Swapping side chains on a minibinder for a META domain protein

The target is a META domain-containing protein from Bacteroidota: MKKVFLSVAILCLAFVSCNSTKSTVKDVSSLEGAWELNYITGPRITFEGLYPEKKPTINFDVKENKISGNSSCNNFMGPLSVEANKINFKDSKIAMTMMACQGSGEGVFMSTLEKVETYKVSEDGKTLSFIMGDVEMMRFTKK

The starting design is a 65-residue minibinder: NPYFHNGEVSEEAFREFLRQAEKDPEMRRLMKKHPRRVERMAREMLQNGFSIMLIIRFLKHYFLQ

In silico complex, binder last:
């Protein structure tokens, strides 16, 4: 009873993971549009402490291979660098406006973005995850 | 009010962008090769508060890939 139940649960988890991965790889257009950050890993400051007034956003223009958005403080724009489920923000080609910022929110957002290696869009298209190794570094909701 | 007419603020800023870009040989070539894409991106960046010189540096880099 318990062994059979455990085997079924493991298979279901593997199936869900495979489907999510394949969906992300096959449908780069699923990135298209605007996304608002709602989770970021890092310092011991809470999400609300990092972003008390304005949450970071990222917008994808897949046809033009372009990203744009706001770091909670400054606007940014850069190239979209995607291959299959890999995404790369390590390039110094991101342009940013130069407003003075309060707190560490912008720095945390931009430095975490540079560590991202892969992405995944949920099956319903409403959740975007940025991942390093097996760790979800950032999570966004579709706007 | 020019701020409520984003077109007017964008048009003045866009004309100044064009004047500065015309001084740069690479920008002249890009504007001939990709006129609509350069205009669309320059206007978007102007509306989002990017300086003209940063826009020029970004566009030259972006179109080399």

Every structure and binding outcome here is a computed prediction, not a measurement.

The first candidate is R37I, and predicted binding is greatly diminished by it. In the starting design, R37 sits on the binder's third helix and forms a salt bridge with the target's E64. Isoleucine is short, branched and uncharged, so it cannot replace that bond. The variant has no reliable docked structure, which suggests that the charge pair helps hold the binder in place.

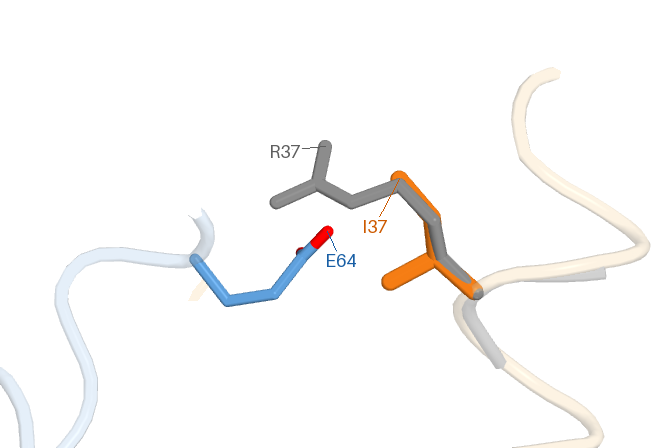
R37I overlaid on the earlier pose near E64, with the old side chain in gray, the new one in orange and target residues in blue. Here and below, any dashes link polar atoms that lie close in one sampled model; only those that persist from model to model count as bonds in the text.

Next is E44H, which our model suggests severely hinders recognition of the target. E44, further along the same helix, pairs with the target's K66 and rests against its M77. Histidine has neither the negative charge nor the flexible stem of glutamate, probably a poor fit for both jobs. Again the complex cannot be modelled with confidence.

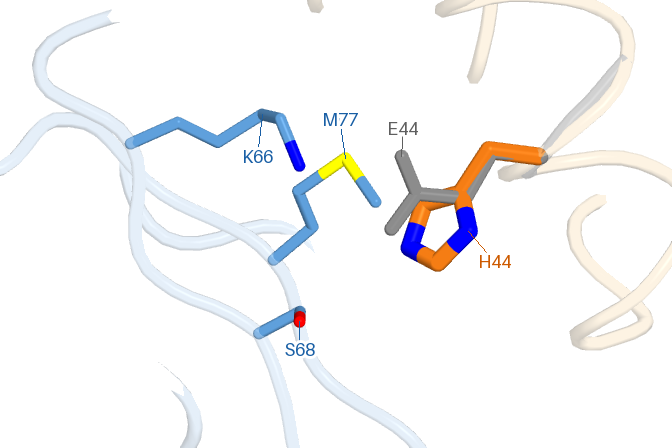
E44H overlaid on the earlier pose, with the target's K66, S68 and M77.

The N48E variant shows poorer predicted binding. N48, also on the third helix, lies against the target's N75 and makes a backbone hydrogen bond with it. Glutamate keeps that bond and adds another to N75, but loses the packing. The extra bond may not repay the cost of drawing a charged group away from water.

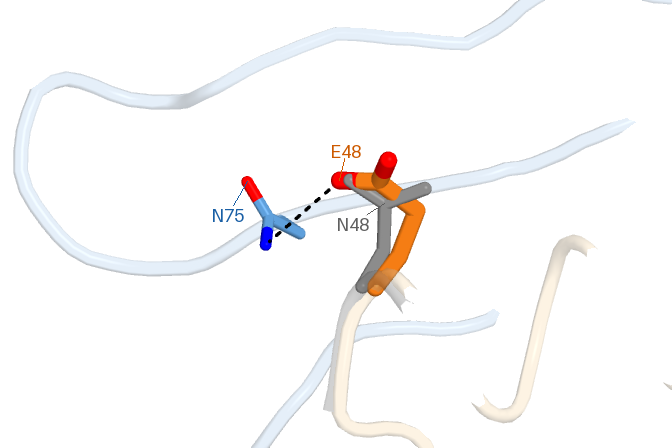
N48E beside the target's N75.

With F50W in place, predicted binding falls sharply. F50 reaches from the loop between the binder's third and fourth helices into a patch formed by the target's N75, F76, A95, M96 and T97. Tryptophan is also aromatic, but its double ring may be too bulky for this spot. That remains a guess, since no dependable pose emerges.

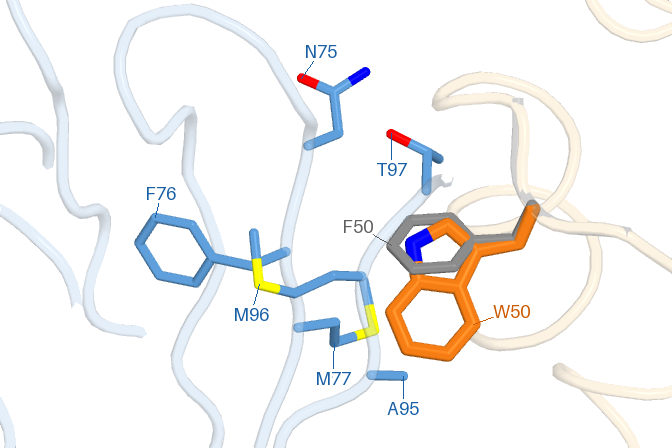
F50W overlaid on the earlier pose, with the target's N75, F76, M77, A95, M96 and T97.

Introduce R37E/N48Q and what you get is a steep decline in predicted binding. The first swap puts a negative charge where arginine paired with the target's negative E64, and the second lengthens the amide beside its N75. Repulsion would fit the R37I result, but with both swaps made together and no trustworthy pose, the blame cannot be assigned.

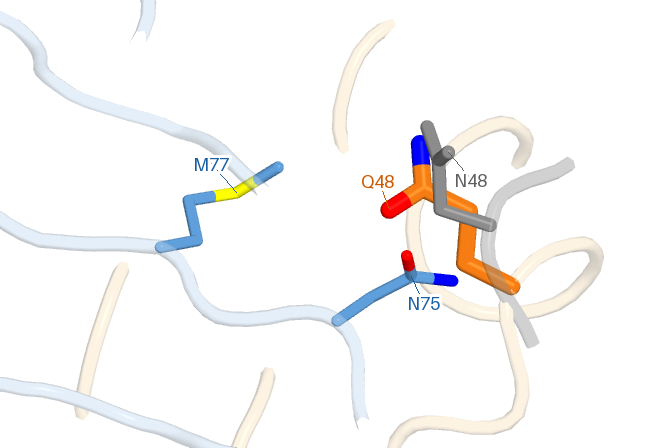
N48Q, from the R37E/N48Q candidate, with the target's N75 and M77.

If F58W is introduced, binding is expected to weaken. F58, on the fourth helix, covers the target's M77, G78 and A95. Tryptophan keeps those contacts and adds a hydrogen bond to the backbone of the target's K93, while the binder's M41 gains contact with E64. These contacts do not explain the loss, though the larger ring may sit less comfortably.

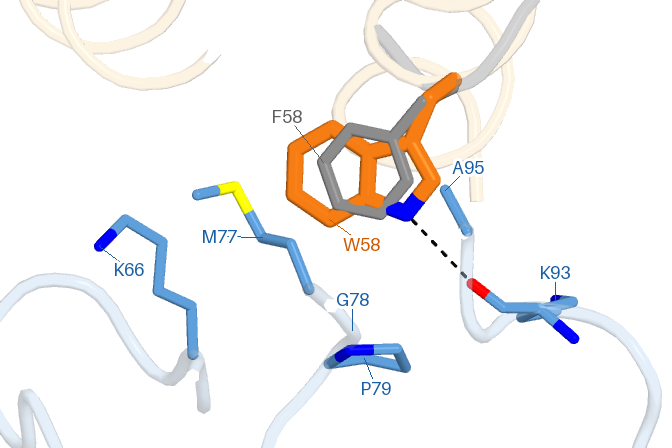
F58W among the target's K66, M77, G78, P79, K93 and A95.

The next candidate is N48D/Y62H, and predicted binding is heavily diminished by it. Aspartate adds a charge beside the target's N75. Histidine shortens Y62, a fourth-helix residue that hydrogen-bonds to the backbone of the target's E64 and leans on its P79. Either could be costly, and the placement of this variant is too uncertain to tell them apart.

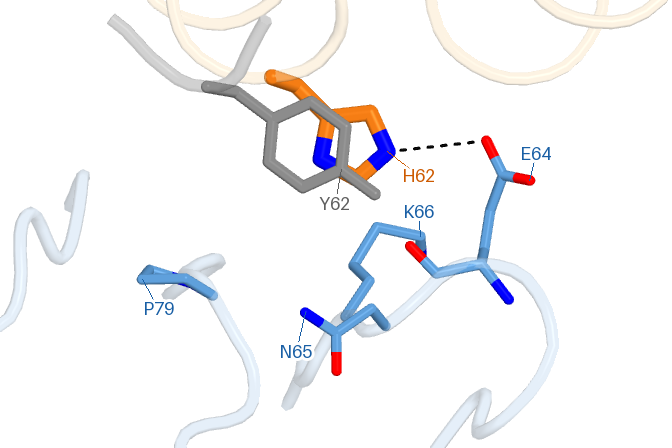
Y62H, from the N48D/Y62H candidate, with the target's E64, N65, K66 and P79.

For M41Y/L54A, our model suggests little change in recognition of the target. On the third helix, tyrosine preserves M41's packing against the target's K66 and adds a hydrogen bond to E64. On the fourth, alanine only grazes the target's A95, where leucine made firm contact. Neighboring residues gain some contacts and lose others. The swaps may offset each other, or each may matter little. The starting design remains the current lead.

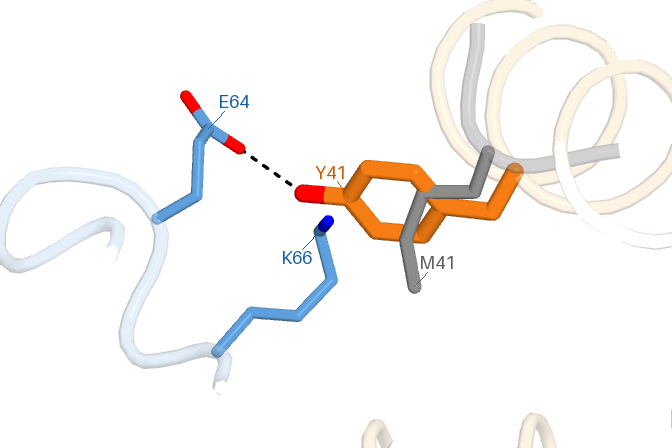
M41Y, from the M41Y/L54A candidate, with the target's E64 and K66.

The N48M variant shows better predicted binding. Methionine retains both the backbone hydrogen bond and the packing with the target's N75, and it also reaches M77. A flexible, nonpolar side chain suits a neighboring methionine, so this position seems to reward covering that surface more than the extra hydrogen bond glutamate offered. This candidate becomes the current lead.

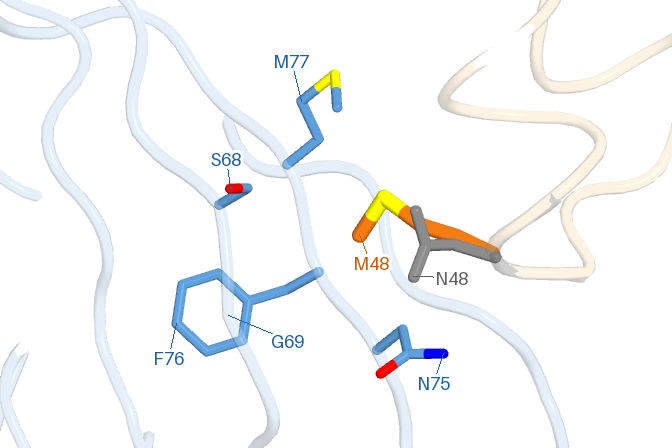
N48M with the target's S68, G69, N75, F76 and M77.

With F50H/F58K added to the current lead, predicted binding plunges, and no convincing complex is found. Both phenylalanines lie on a largely nonpolar stretch of the target around A95. One becomes a smaller, polar ring and the other a charged chain. Losing hydrophobic cover is a likely cause, though the share of each swap is unknown.

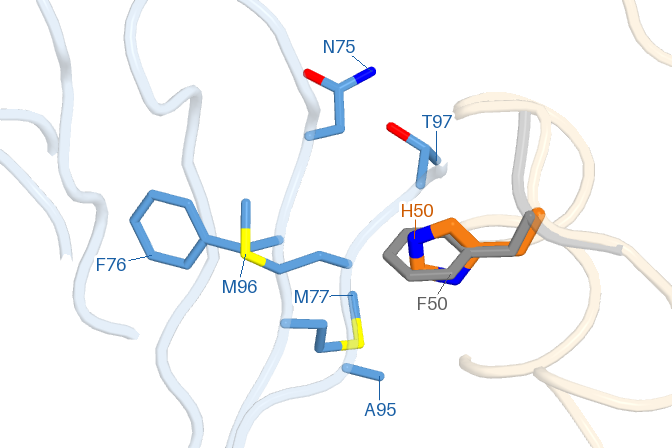
F50H, from the F50H/F58K candidate, overlaid on the earlier pose with the target's N75, F76, M77, A95, M96 and T97.

Introduce L54Q/R57E and what you get is an improvement in predicted binding. Glutamine trades leucine's packing on the target's A95 for a hydrogen bond to the backbone of its M96. Position 57, also on the fourth helix, makes no lasting target contact before or after. The binder's F50 shifts from N75 to M77, while F58 loses touch with A95 and Y62 with P79. The new bond is an appealing explanation, but the charge reversal could contribute indirectly. Both swaps join the current lead.

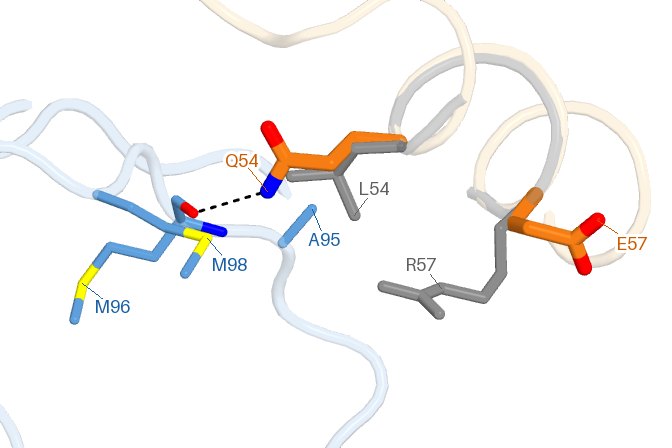
L54Q/R57E with the target's A95, M96 and M98.

If Y62F is introduced, binding is expected to improve. Removing the tyrosine hydroxyl gives up the hydrogen bond to the backbone of the target's E64, and the ring now settles against N65, K66 and P79. Proline and the carbon stem of lysine are good partners for a nonpolar ring, and this packing appears to be worth more than the bond. Y62F is carried into the current lead.

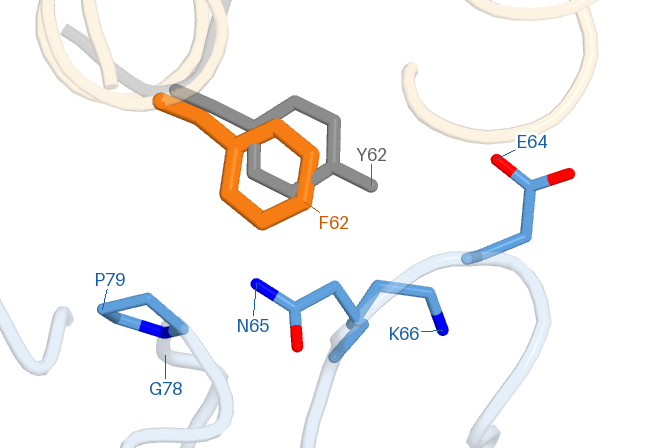
Y62F with the target's E64, N65, K66, G78 and P79.

Now M41D is examined, and predicted binding is strongly diminished by it. Aspartate replaces packing against the target's K66 with a salt bridge, and the binder's R37 gains a hydrogen bond to the backbone of E64. That sounds attractive, but K66 already has a partner in the binder's E44, and aspartate brings another negative charge close to the target's E64. Methionine and tyrosine both pack against the lysine, which may be what this position needs.

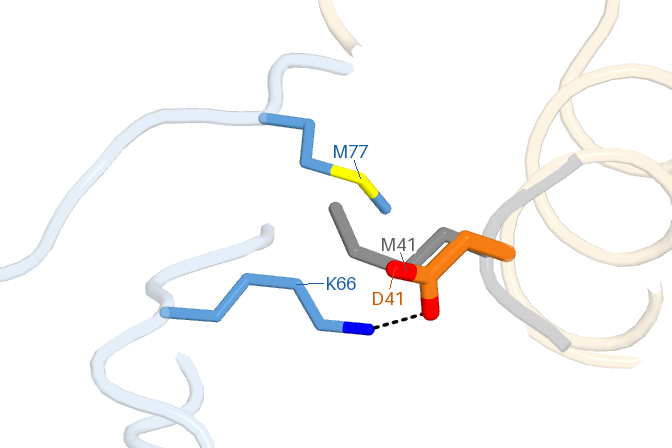
M41D with the target's K66 and M77.

Turning to M48Q, our model suggests that it hinders recognition of the target. Glutamine keeps the backbone bond and packing with the target's N75 and adds a hydrogen bond, and the binder's F50 regains N75 as well. The contact with M77 at position 48 disappears, however. As with glutamate, extra polar bonding seems less useful here than methionine's nonpolar reach.

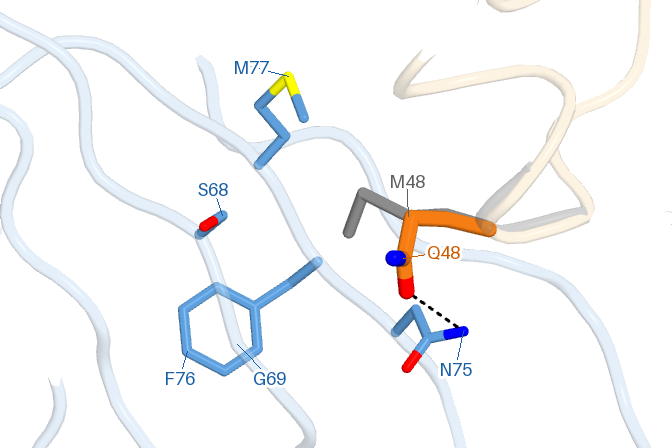
M48Q with the target's S68, G69, N75, F76 and M77.

The F58T variant shows poorer predicted binding. In the current lead, F58 again spans the target's M77, G78 and A95, whereas threonine just brushes A95. The binder's M41 picks up M77, apparently without making up the difference. Since tryptophan also scored worse, phenylalanine looks like the best-fitting size of those tried.

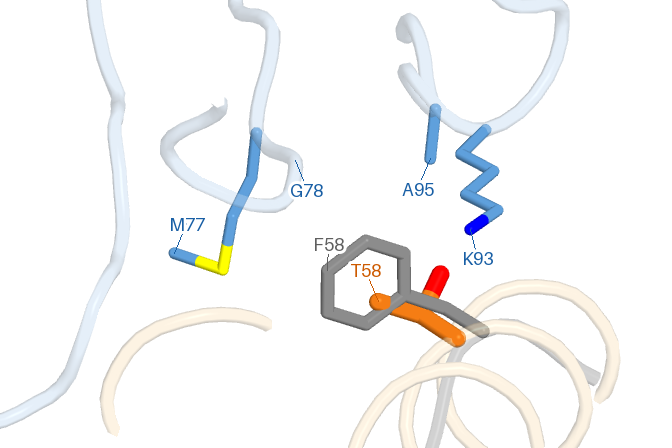
F58T with the target's M77, G78, K93 and A95.

With R37M/Q54S in place, predicted binding drops a long way. Methionine still lies against the target's E64 but cannot form arginine's salt bridge. Serine loses the hydrogen bond to the backbone of M96 and finds no stable contact, while the binder's F50 returns to N75. Both losses plausibly matter, and this pair does not separate them.

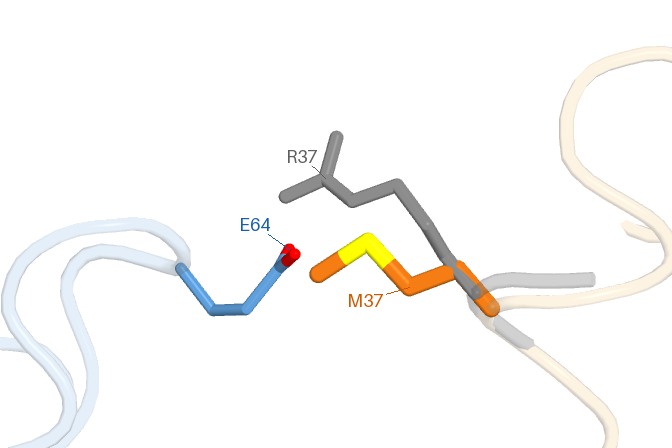
R37M, from the R37M/Q54S candidate, with the target's E64.

The best design overall carries N48M/L54Q/R57E/Y62F. It has a confidently modelled interface and is predicted to bind far better than the starting design.

Its sequence is: NPYFHNGEVSEEAFREFLRQAEKDPEMRRLMKKHPRRVERMAREMLQMGFSIMQIIEFLKHFFLQ

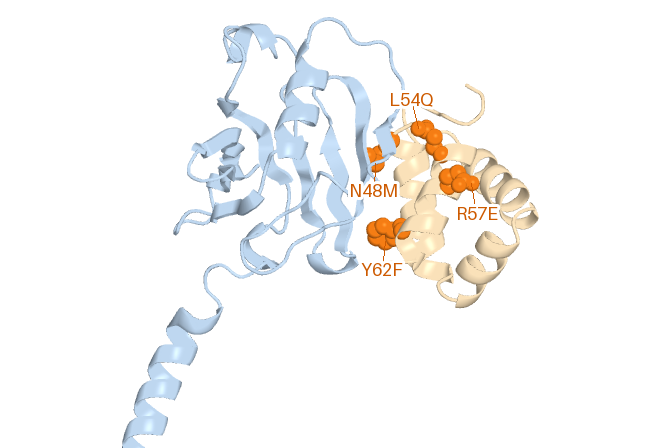
The final complex, with the target in pale blue, the binder in pale orange and side chains that differ from the start as orange spheres.

For this target, the predictions favor charge pairs next to well-fitted nonpolar packing. The binder's R37 and R40 pair with the target's E64, and its E44 pairs with K66, although R40 was never varied. Position 41 appears to need a side chain that packs along K66. Methionine at 48 joins the untested M45 in covering the target's M77, phenylalanines at 50 and 58 cover the stretch around M77 and A95, and another at 62 rests on N65, K66 and P79. Glutamine at 54, favored together with E57, reaches the backbone of the target's M96.

The predictions argue against removing the charges at binder positions 37 and 44, placing aspartate at 41, putting polar side chains at 48, enlarging the ring at 50, and enlarging or shrinking the one at 58. They also caution against choosing a swap just because it adds a hydrogen bond or salt bridge, particularly when it gives up packing to do so.